Engineer: The target is a histidine kinase/HSP90-like ATPase domain-containing protein from Nocardiopsaceae, possibly just one domain of it. The binder is an 80-residue minibinder.

Target sequence: MNESLTVPASAAMVPVVRHGVAALLAGFDRVDDAELIASELVTSAVRASTGAITVGVTDTGTVRIKVTDQRGHRPRRAGDFAVDEDAPDGLGLCSTLADAMGATCFRSGDYTTWAELSPGPALH

Starting binder: MSEKEKLEGLTVIYGKDENGKKYVEIDVEKTIAYYAVVYGDSPEAAEKNKEYAKEFVEDMREIAKKEGLKLIVRNEELLN

Backbone model:
């Protein structure tokens, strides 16, 4: 499965994306974790993006949630990518829930954050 | 320009190695290239961008140390 949706960069869209992720991942045993991750990544994107936000959900045996926004070219410091729950790029909570995650500042000005979830018993 | 290079930029990855050790991975070449987009790529800017990349690596090293993560730095020789 590979689905995406594009929404305005508005706080009102956070619950819309969360609901959409839950619907796309119906039957996934970690859907609650996926919803929380999607909420955090989109909240960060809403705060930073100057344009629409694209949320991708893939499931090939591993679920991947990918949020791309249009925050443009900005000076970046290592602290922007810290796994602190207060980090502006939403990596903190995601680092406790996800099996792997990452962020990329593209040369186009797009910014993508992704998190991966494997099925199976969560330790938390 | 390969498809991978076209799609990549300043990237930070958190994961676990085969022994379960948590890591953070960065790439100096991509970091310098990103600063060139932000600050320009003139000869004067290139030296400053290398300095910025050095700072990024050292700050990430401190973060990794604080969080108990292994730091993986690709292409670190570009800082020499």
């Amino acid at each position: 499965m590979n689905e995406s949706l594009t929404v305005p960069a508005s706080a009102a869209m956070v619950p819309v994306v969360r609901h959409g992720v839950a619907a796309l991942l119906a039957g996934f045993d970690r859907v609650d974790d996926a919803e929380l991750i999607a909420s955090e990544l989109v909240t960060s994107a809403v705060r930073a993006s100057t344009g629409a936000i694209t949320v991708g959900v893939t499931d090939t045996g591993t679920v991947r949630i990918k949020v791309t926004d249009q925050r443009g070219h900005r000076p970046r410091r290592a602290g922007d990518f810290a796994v602190d729950e207060d980090a502006p790029d939403g990596l903190g909570l995601c680092s406790t829930l996800a099996d792997a995650m990452g962020a990329t500042c593209f040369r186009s000005g797009d910014y993508t954050t992704w998190a991966e979830l494997s099925p199976g018993p969560a330790l938390h | 320009m390969s498809e991978k290079e076209k799609l990549e930029g300043l990237t930070v990855i958190y994961g676990k190695d085969e022994n379960g050790k948590k890591y953070v991975e960065i790439d100096v070449e991509k970091t310098i290239a990103y600063y060139a987009v932000v600050y320009g790529d003139s000869p004067e800017a290139a030296e400053k961008n290398k300095e910025y990349a050095k700072e990024f690596v050292e700050d990430m090293r401190e973060i990794a140390k604080k969080e108990g993560l292994k730091l993986i730095v690709r292409n670190e020789e570009l800082l020499n």

Where do they meet?

Analyst: The site combines a target strand, around Met101 to Phe106, with the loop after it and a stretch of loops and helix from Gly72 to Asp84. The binder's first strand pairs with that target strand, while its first two helices cover the loop-and-helix stretch. Every structure and outcome here is computed, with no binding measurements behind it.

Engineer: Each variant builds on the best design so far, the incumbent, and is compared with it. Say what the binder substitution E5Q does to the interaction.

Analyst: It is predicted to tighten it, and E5Q is kept. Neither glutamate nor glutamine at this loop position holds a steady target contact, but binder Leu7 gains a backbone hydrogen bond with target Arg107. Removing the charge may help the loop settle.

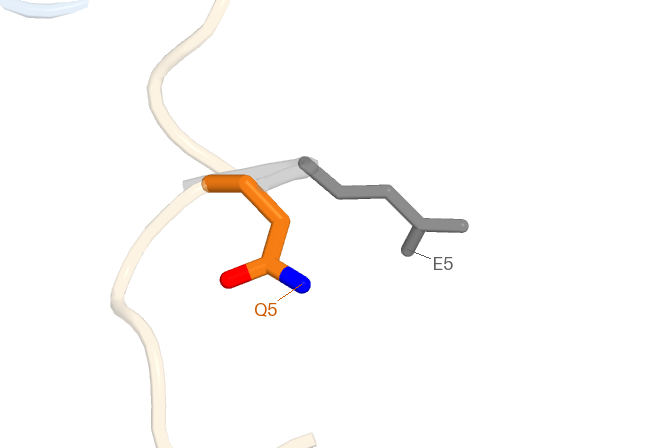
E5Q, with the old side chain gray and the new one orange; target residues, blue in close-ups, are too distant to appear here. Dashes in these pictures mark polar contacts in a single prediction; the text follows the consensus of the predictions, so the two can differ.

Engineer: Does the V12L variant lose or gain affinity?

Analyst: It loses a great deal of predicted affinity. In the binder's first strand, Val12 rests against target Phe81 and pairs its backbone with target Ala103. Leucine keeps both and reaches target Ala82, but hydrogen bonds rearrange elsewhere, with binder Tyr14 losing its bond to Phe81. The larger side chain may crowd a snug fit.

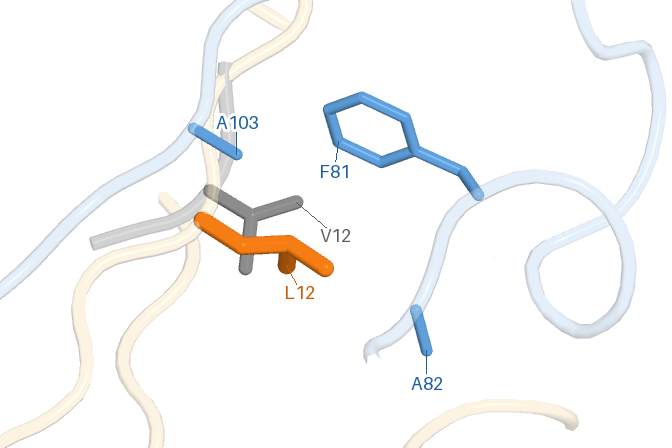
V12L beside target Phe81, Ala82 and Ala103.

Engineer: Would L7E bind any differently from the incumbent?

Analyst: Yes, more weakly in the prediction, so Leu7 stays. Its backbone bond to target Arg107 disappears, and glutamate finds no lasting partner. An opposite charge nearby does not guarantee a salt bridge.

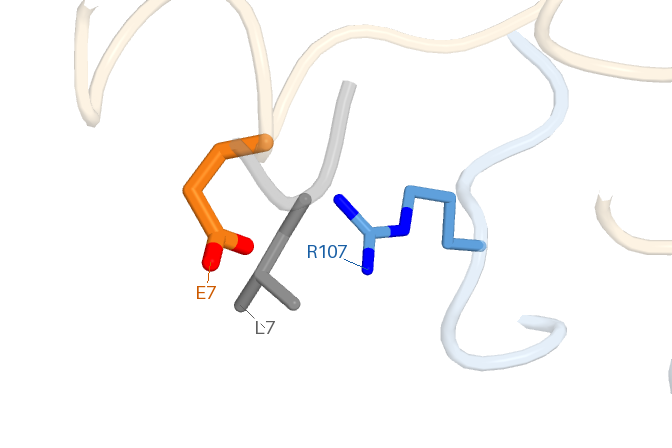
L7E beside target Arg107.

Engineer: Say what E8A and G9L together do to the interaction.

Analyst: They tighten the modelled interaction, and both join the incumbent. Binder Glu8 and Gly9 only graze the target. Now Ala8, in the loop, lies against target Phe106, while Leu9, in the strand, contacts target Arg107 and pairs its backbone with target Cys105. Binder Gln5 also gains hydrogen bonds to target Ser108, although binder Thr11 and Val37 lose contacts. Added nonpolar contact and firmer strand pairing plausibly help, but neither substitution can be credited alone.

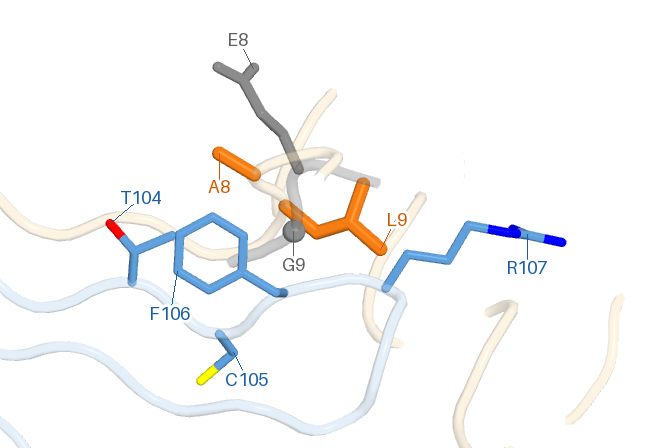
E8A and G9L with target Thr104, Cys105, Phe106 and Arg107.

Engineer: Tell me whether V12H loses or gains affinity.

Analyst: It is expected to lose heavily. The binder can no longer be placed reliably, so histidine's contacts are unknown. A bulky polar ring probably suits the space beside target Phe81 poorly compared with valine.

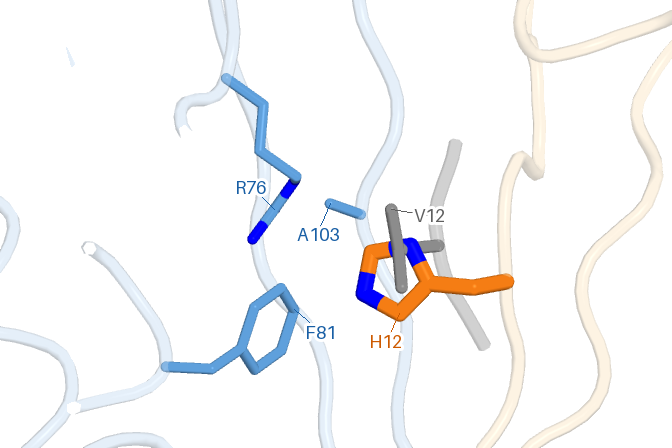
V12H with target Arg76, Phe81 and Ala103.

Engineer: Would A8P with T11L change binding?

Analyst: Yes, predicted binding weakens, and the pair is dropped. Proline preserves alanine's contact with target Phe106, and leucine, like threonine, only brushes target Ala103 and Thr104. Binder Gln5 loses a hydrogen bond to target Ser108. Proline may constrain the loop awkwardly, but the strand substitution could also be responsible.

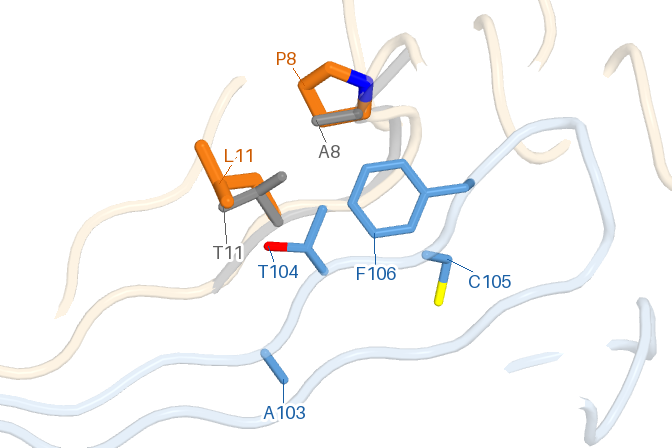
A8P and T11L with target Ala103, Thr104, Cys105 and Phe106.

Engineer: What does M60V do to the interaction?

Analyst: It loosens it in the model. Met60, on the binder's second helix, sits against target Ala78, which the shorter valine scarcely reaches. That lost packing seems to outweigh a regained hydrogen bond between binder Thr11 and target Thr104. Valine is also generally less suited to helices.

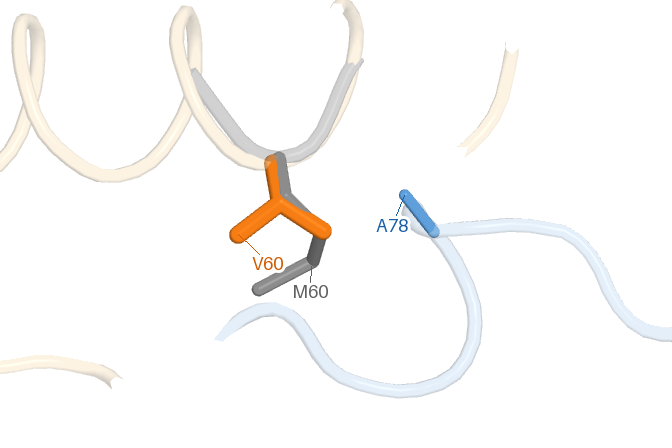
M60V beside target Ala78.

Engineer: Does L10A lose or gain affinity against the incumbent?

Analyst: Computed affinity falls sharply. From the binder's strand, Leu10 nestles among target Arg76, Phe81 and Cys105, bridging both parts of the site. Alanine keeps the backbone bond to Cys105 but gives up that packing, and new contacts from binder Thr11 and Tyr14 do not compensate. Strand pairing apparently needs a side chain filling this space too.

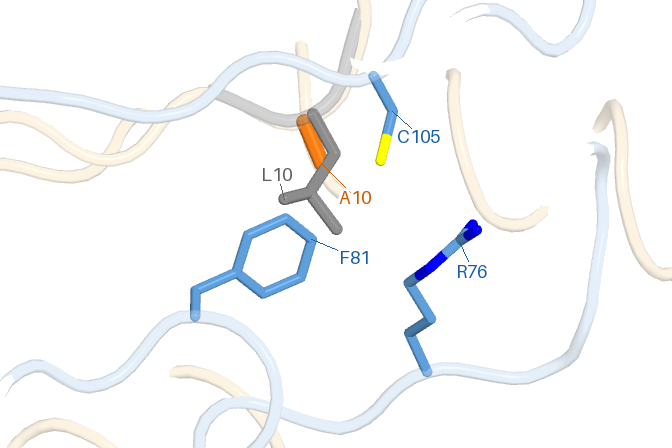
L10A among target Arg76, Phe81 and Cys105.

Engineer: Would L7E combined with V12S bind any differently?

Analyst: Yes, far more weakly by prediction, with no dependable bound arrangement. In the incumbent, Leu7 bonds to target Arg107 through the backbone and Val12 meets target Phe81. Small, polar serine may cover that ring poorly, though this variant alone cannot separate the substitutions.

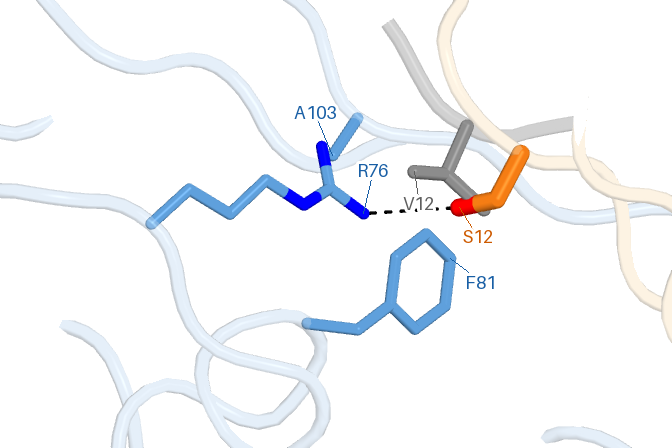
V12S with target Arg76, Phe81 and Ala103.

Engineer: Say what V12L does on the present incumbent.

Analyst: It again greatly loosens the predicted interaction. Leucine touches target Ala82 as well as Phe81, and this time valine's backbone bond with target Ala103 is lost. The earlier V12L variant keeps that bond and still fares badly, so excess bulk is the likelier common cause.

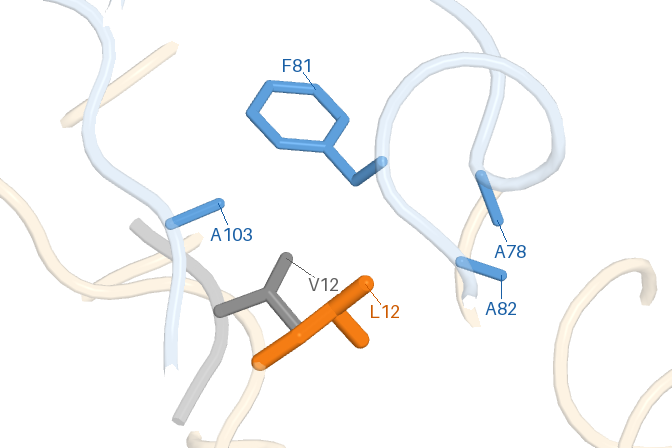
V12L with target Ala78, Phe81, Ala82 and Ala103.

Engineer: Is affinity lost or gained with T11H?

Analyst: Lost, according to the prediction, so Thr11 remains in the binder's strand. Threonine only skims target Ala103 and Thr104, whereas histidine presses against Thr104, and binder Met1 gains contact with target Ser108. These contacts do not explain the loss.

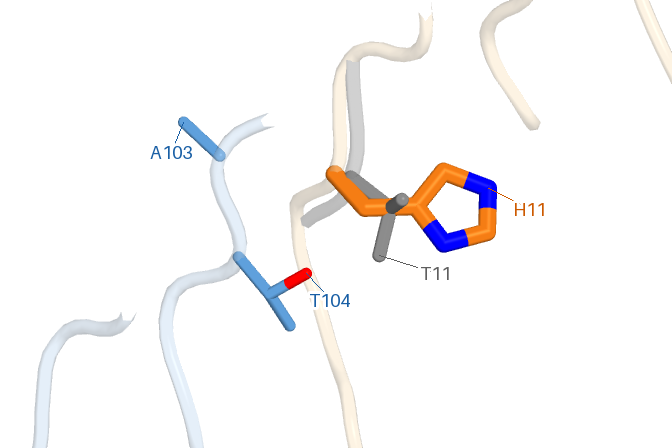
T11H beside target Ala103 and Thr104.

Engineer: Would G15R plus Y35Q alter binding?

Analyst: Yes, modelled binding is much weaker. On the binder's strand, arginine makes a contact with target Ala100 that glycine hardly offers. On its first helix, glutamine loses Tyr35's hydrogen bond to the backbone of target Arg76. Glutamine may be too short, or the strand may need glycine's flexibility; the pair leaves that open.

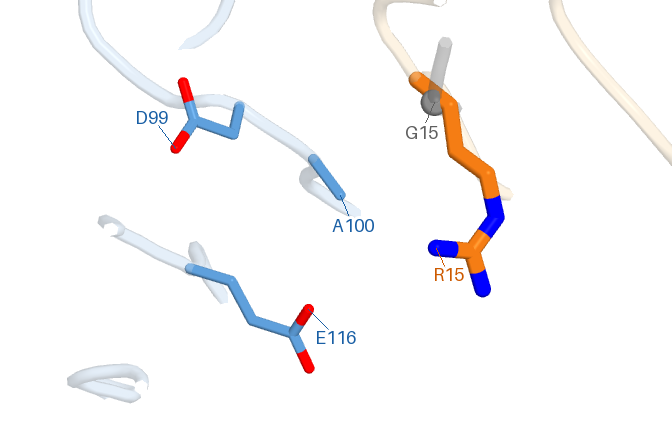
G15R with target Asp99, Ala100 and Glu116.

Engineer: Say what L7E alone does to the interaction now.

Analyst: It is predicted to tighten it, and L7E is carried forward. Glu7 keeps leucine's backbone bond to target Arg107 and adds packing and a salt bridge with that arginine. Binder Gln5 gains another bond to target Ser108, and binder Val37 regains contact with Arg107.

The first L7E variant has Glu8 and Gly9 next door, while this one has Ala8 and Leu9, which may position the loop for the charges to pair. This result also points to V12S as the damaging partner in the L7E and V12S variant.

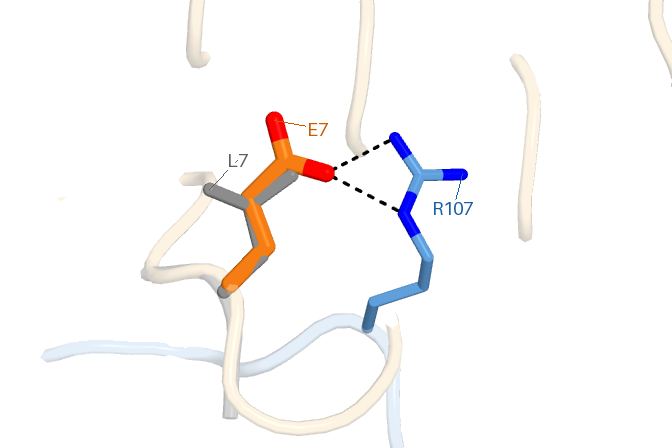
L7E beside target Arg107.

Engineer: Does K6R lose or gain affinity?

Analyst: Neither, as computed, and the incumbent keeps Lys6. Both positively charged side chains make only glancing contact with target Phe106 from the loop. Binder Glu67 loses its packing against target Asp84, with no evident net effect.

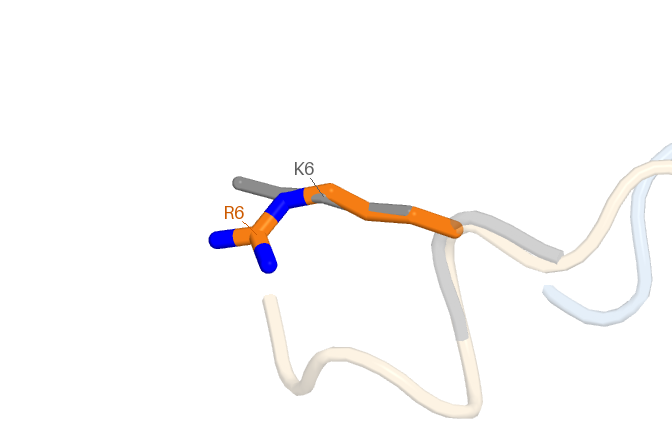
K6R, with no target residue near enough to draw.

Engineer: Would L10E with E67I bind any differently?

Analyst: Yes, it is expected to bind far more weakly, and its placement is uncertain. Replacing Glu67 on the binder's second helix removes a negative charge near target Asp84, which might help alone. However, glutamate at binder position 10 puts a charge where leucine meets target Phe81 and Cys105. That is the likelier problem given L10A, even with target Arg76 nearby, but it is not isolated.

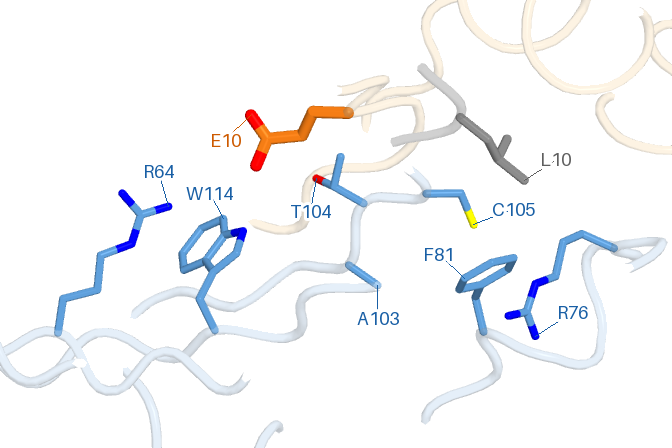
L10E, overlaid on the earlier design's pose, with target residues including Arg76, Phe81 and Cys105.

Engineer: What does V38I do to the interaction?

Analyst: Nothing notable; the modelled interaction holds, and Val38 stays. From the binder's first helix, valine touches target Arg74 and Pro75, while isoleucine touches target His73 and Arg74. It looks like an even trade between similar branched side chains.

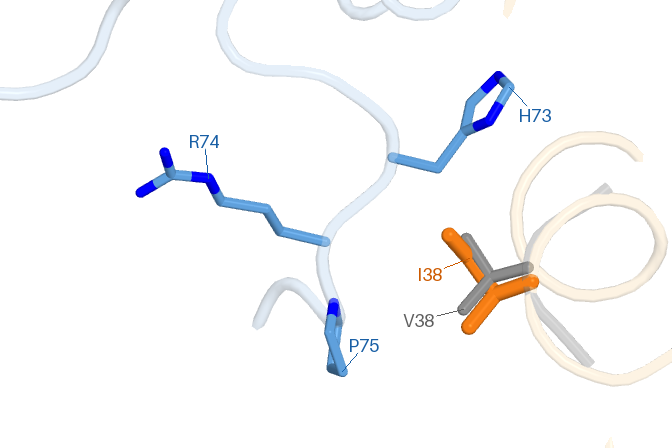
V38I with target His73, Arg74 and Pro75.

Engineer: Tell me whether Y34R with E55S loses or gains affinity.

Analyst: It loses predicted affinity by a wide margin. On the binder's first helix, arginine retains Tyr34's hydrogen bond to the target Arg74 backbone and its contact with target Cys105, but not its packing against target Arg76. Binder Leu10 also loses Arg76, and binder Val38 loses Arg74. On the second helix, serine gives up Glu55's faint contact with target Arg77. Both substitutions make the binder more positive beside an arginine-rich stretch, so repulsion may add to the loss of the aromatic ring.

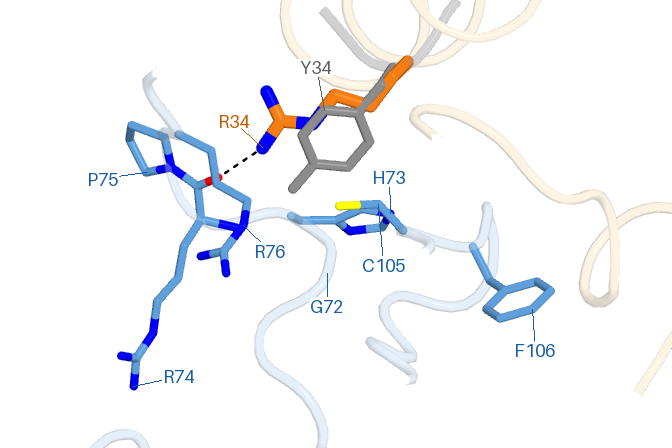
Y34R with target Gly72 through Arg76, Cys105 and Phe106.

Engineer: Would L9N with I63A change binding?

Analyst: Yes, computed binding is far weaker, and neither is kept. Asparagine hydrogen-bonds to target Thr104 but loses Leu9's backbone pairing with target Cys105 and its contacts with target Phe106 and Arg107. On the second helix, Ile63 lies against target Ala78 and Ala82, whereas alanine just grazes Ala82. The binder shifts, and its Gln5 loses backbone pairing with target Ser108. Either loss of nonpolar contact could contribute.

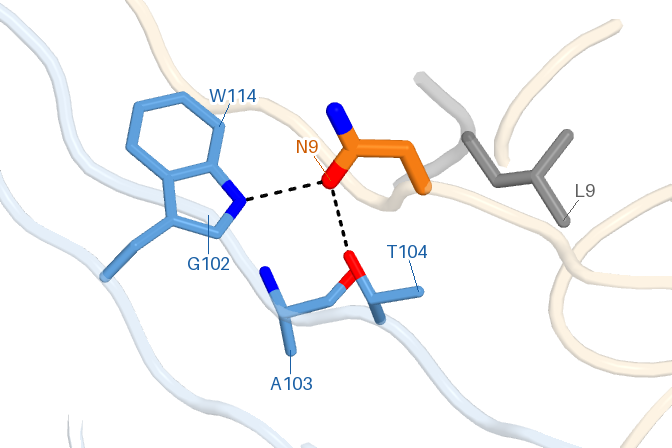
L9N, with the old binder overlaid on the new pose, beside target Gly102, Ala103, Thr104 and Trp114.

Engineer: Which design is best overall?

Analyst: The one carrying E5Q, L7E, E8A and G9L. It is predicted to bind far better than the start, with a confidently modelled interface.

Final binder: MSEKQKEALLTVIYGKDENGKKYVEIDVEKTIAYYAVVYGDSPEAAEKNKEYAKEFVEDMREIAKKEGLKLIVRNEELLN

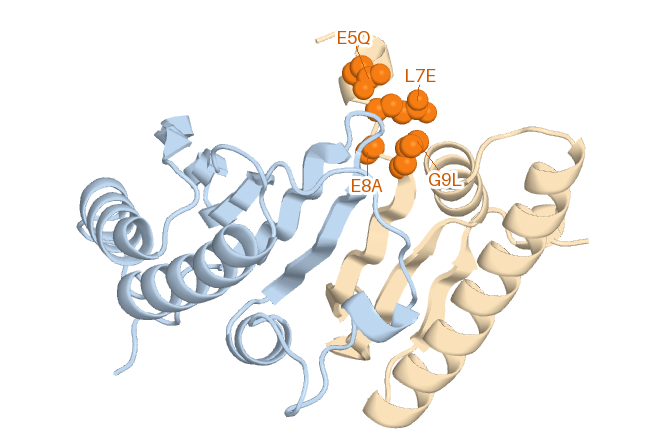
The whole final complex, with the target pale blue, the binder pale orange and the side chains that differ from the start as orange spheres.

Engineer: What does this target want from a binder?

Analyst: The predictions favor a binder strand paired with target Met101, Ala103 and Cys105, with closely fitted nonpolar side chains facing target Phe81: leucine at binder position 10 and compact valine at 12. Ahead of these, they favor Gln5 near target Ser108, Ala8 with Leu9 over target Phe106, and, once that pair is present, Glu7 to meet target Arg107.

On the binder's helices, they favor Met60 reaching target Ala78. Binder Tyr34 and Tyr35 along the target's arginine-rich loop, and binder Ile63 against the target's alanines, also appear worth keeping, though that evidence comes from paired substitutions. Binder position 6 tolerates arginine, and 38 tolerates isoleucine.

They argue against shortening binder residues 10 or 60, making 12 larger or polar, or putting histidine at 11, and probably against a charge at 10 or extra positive charge near target Arg74 to Arg77.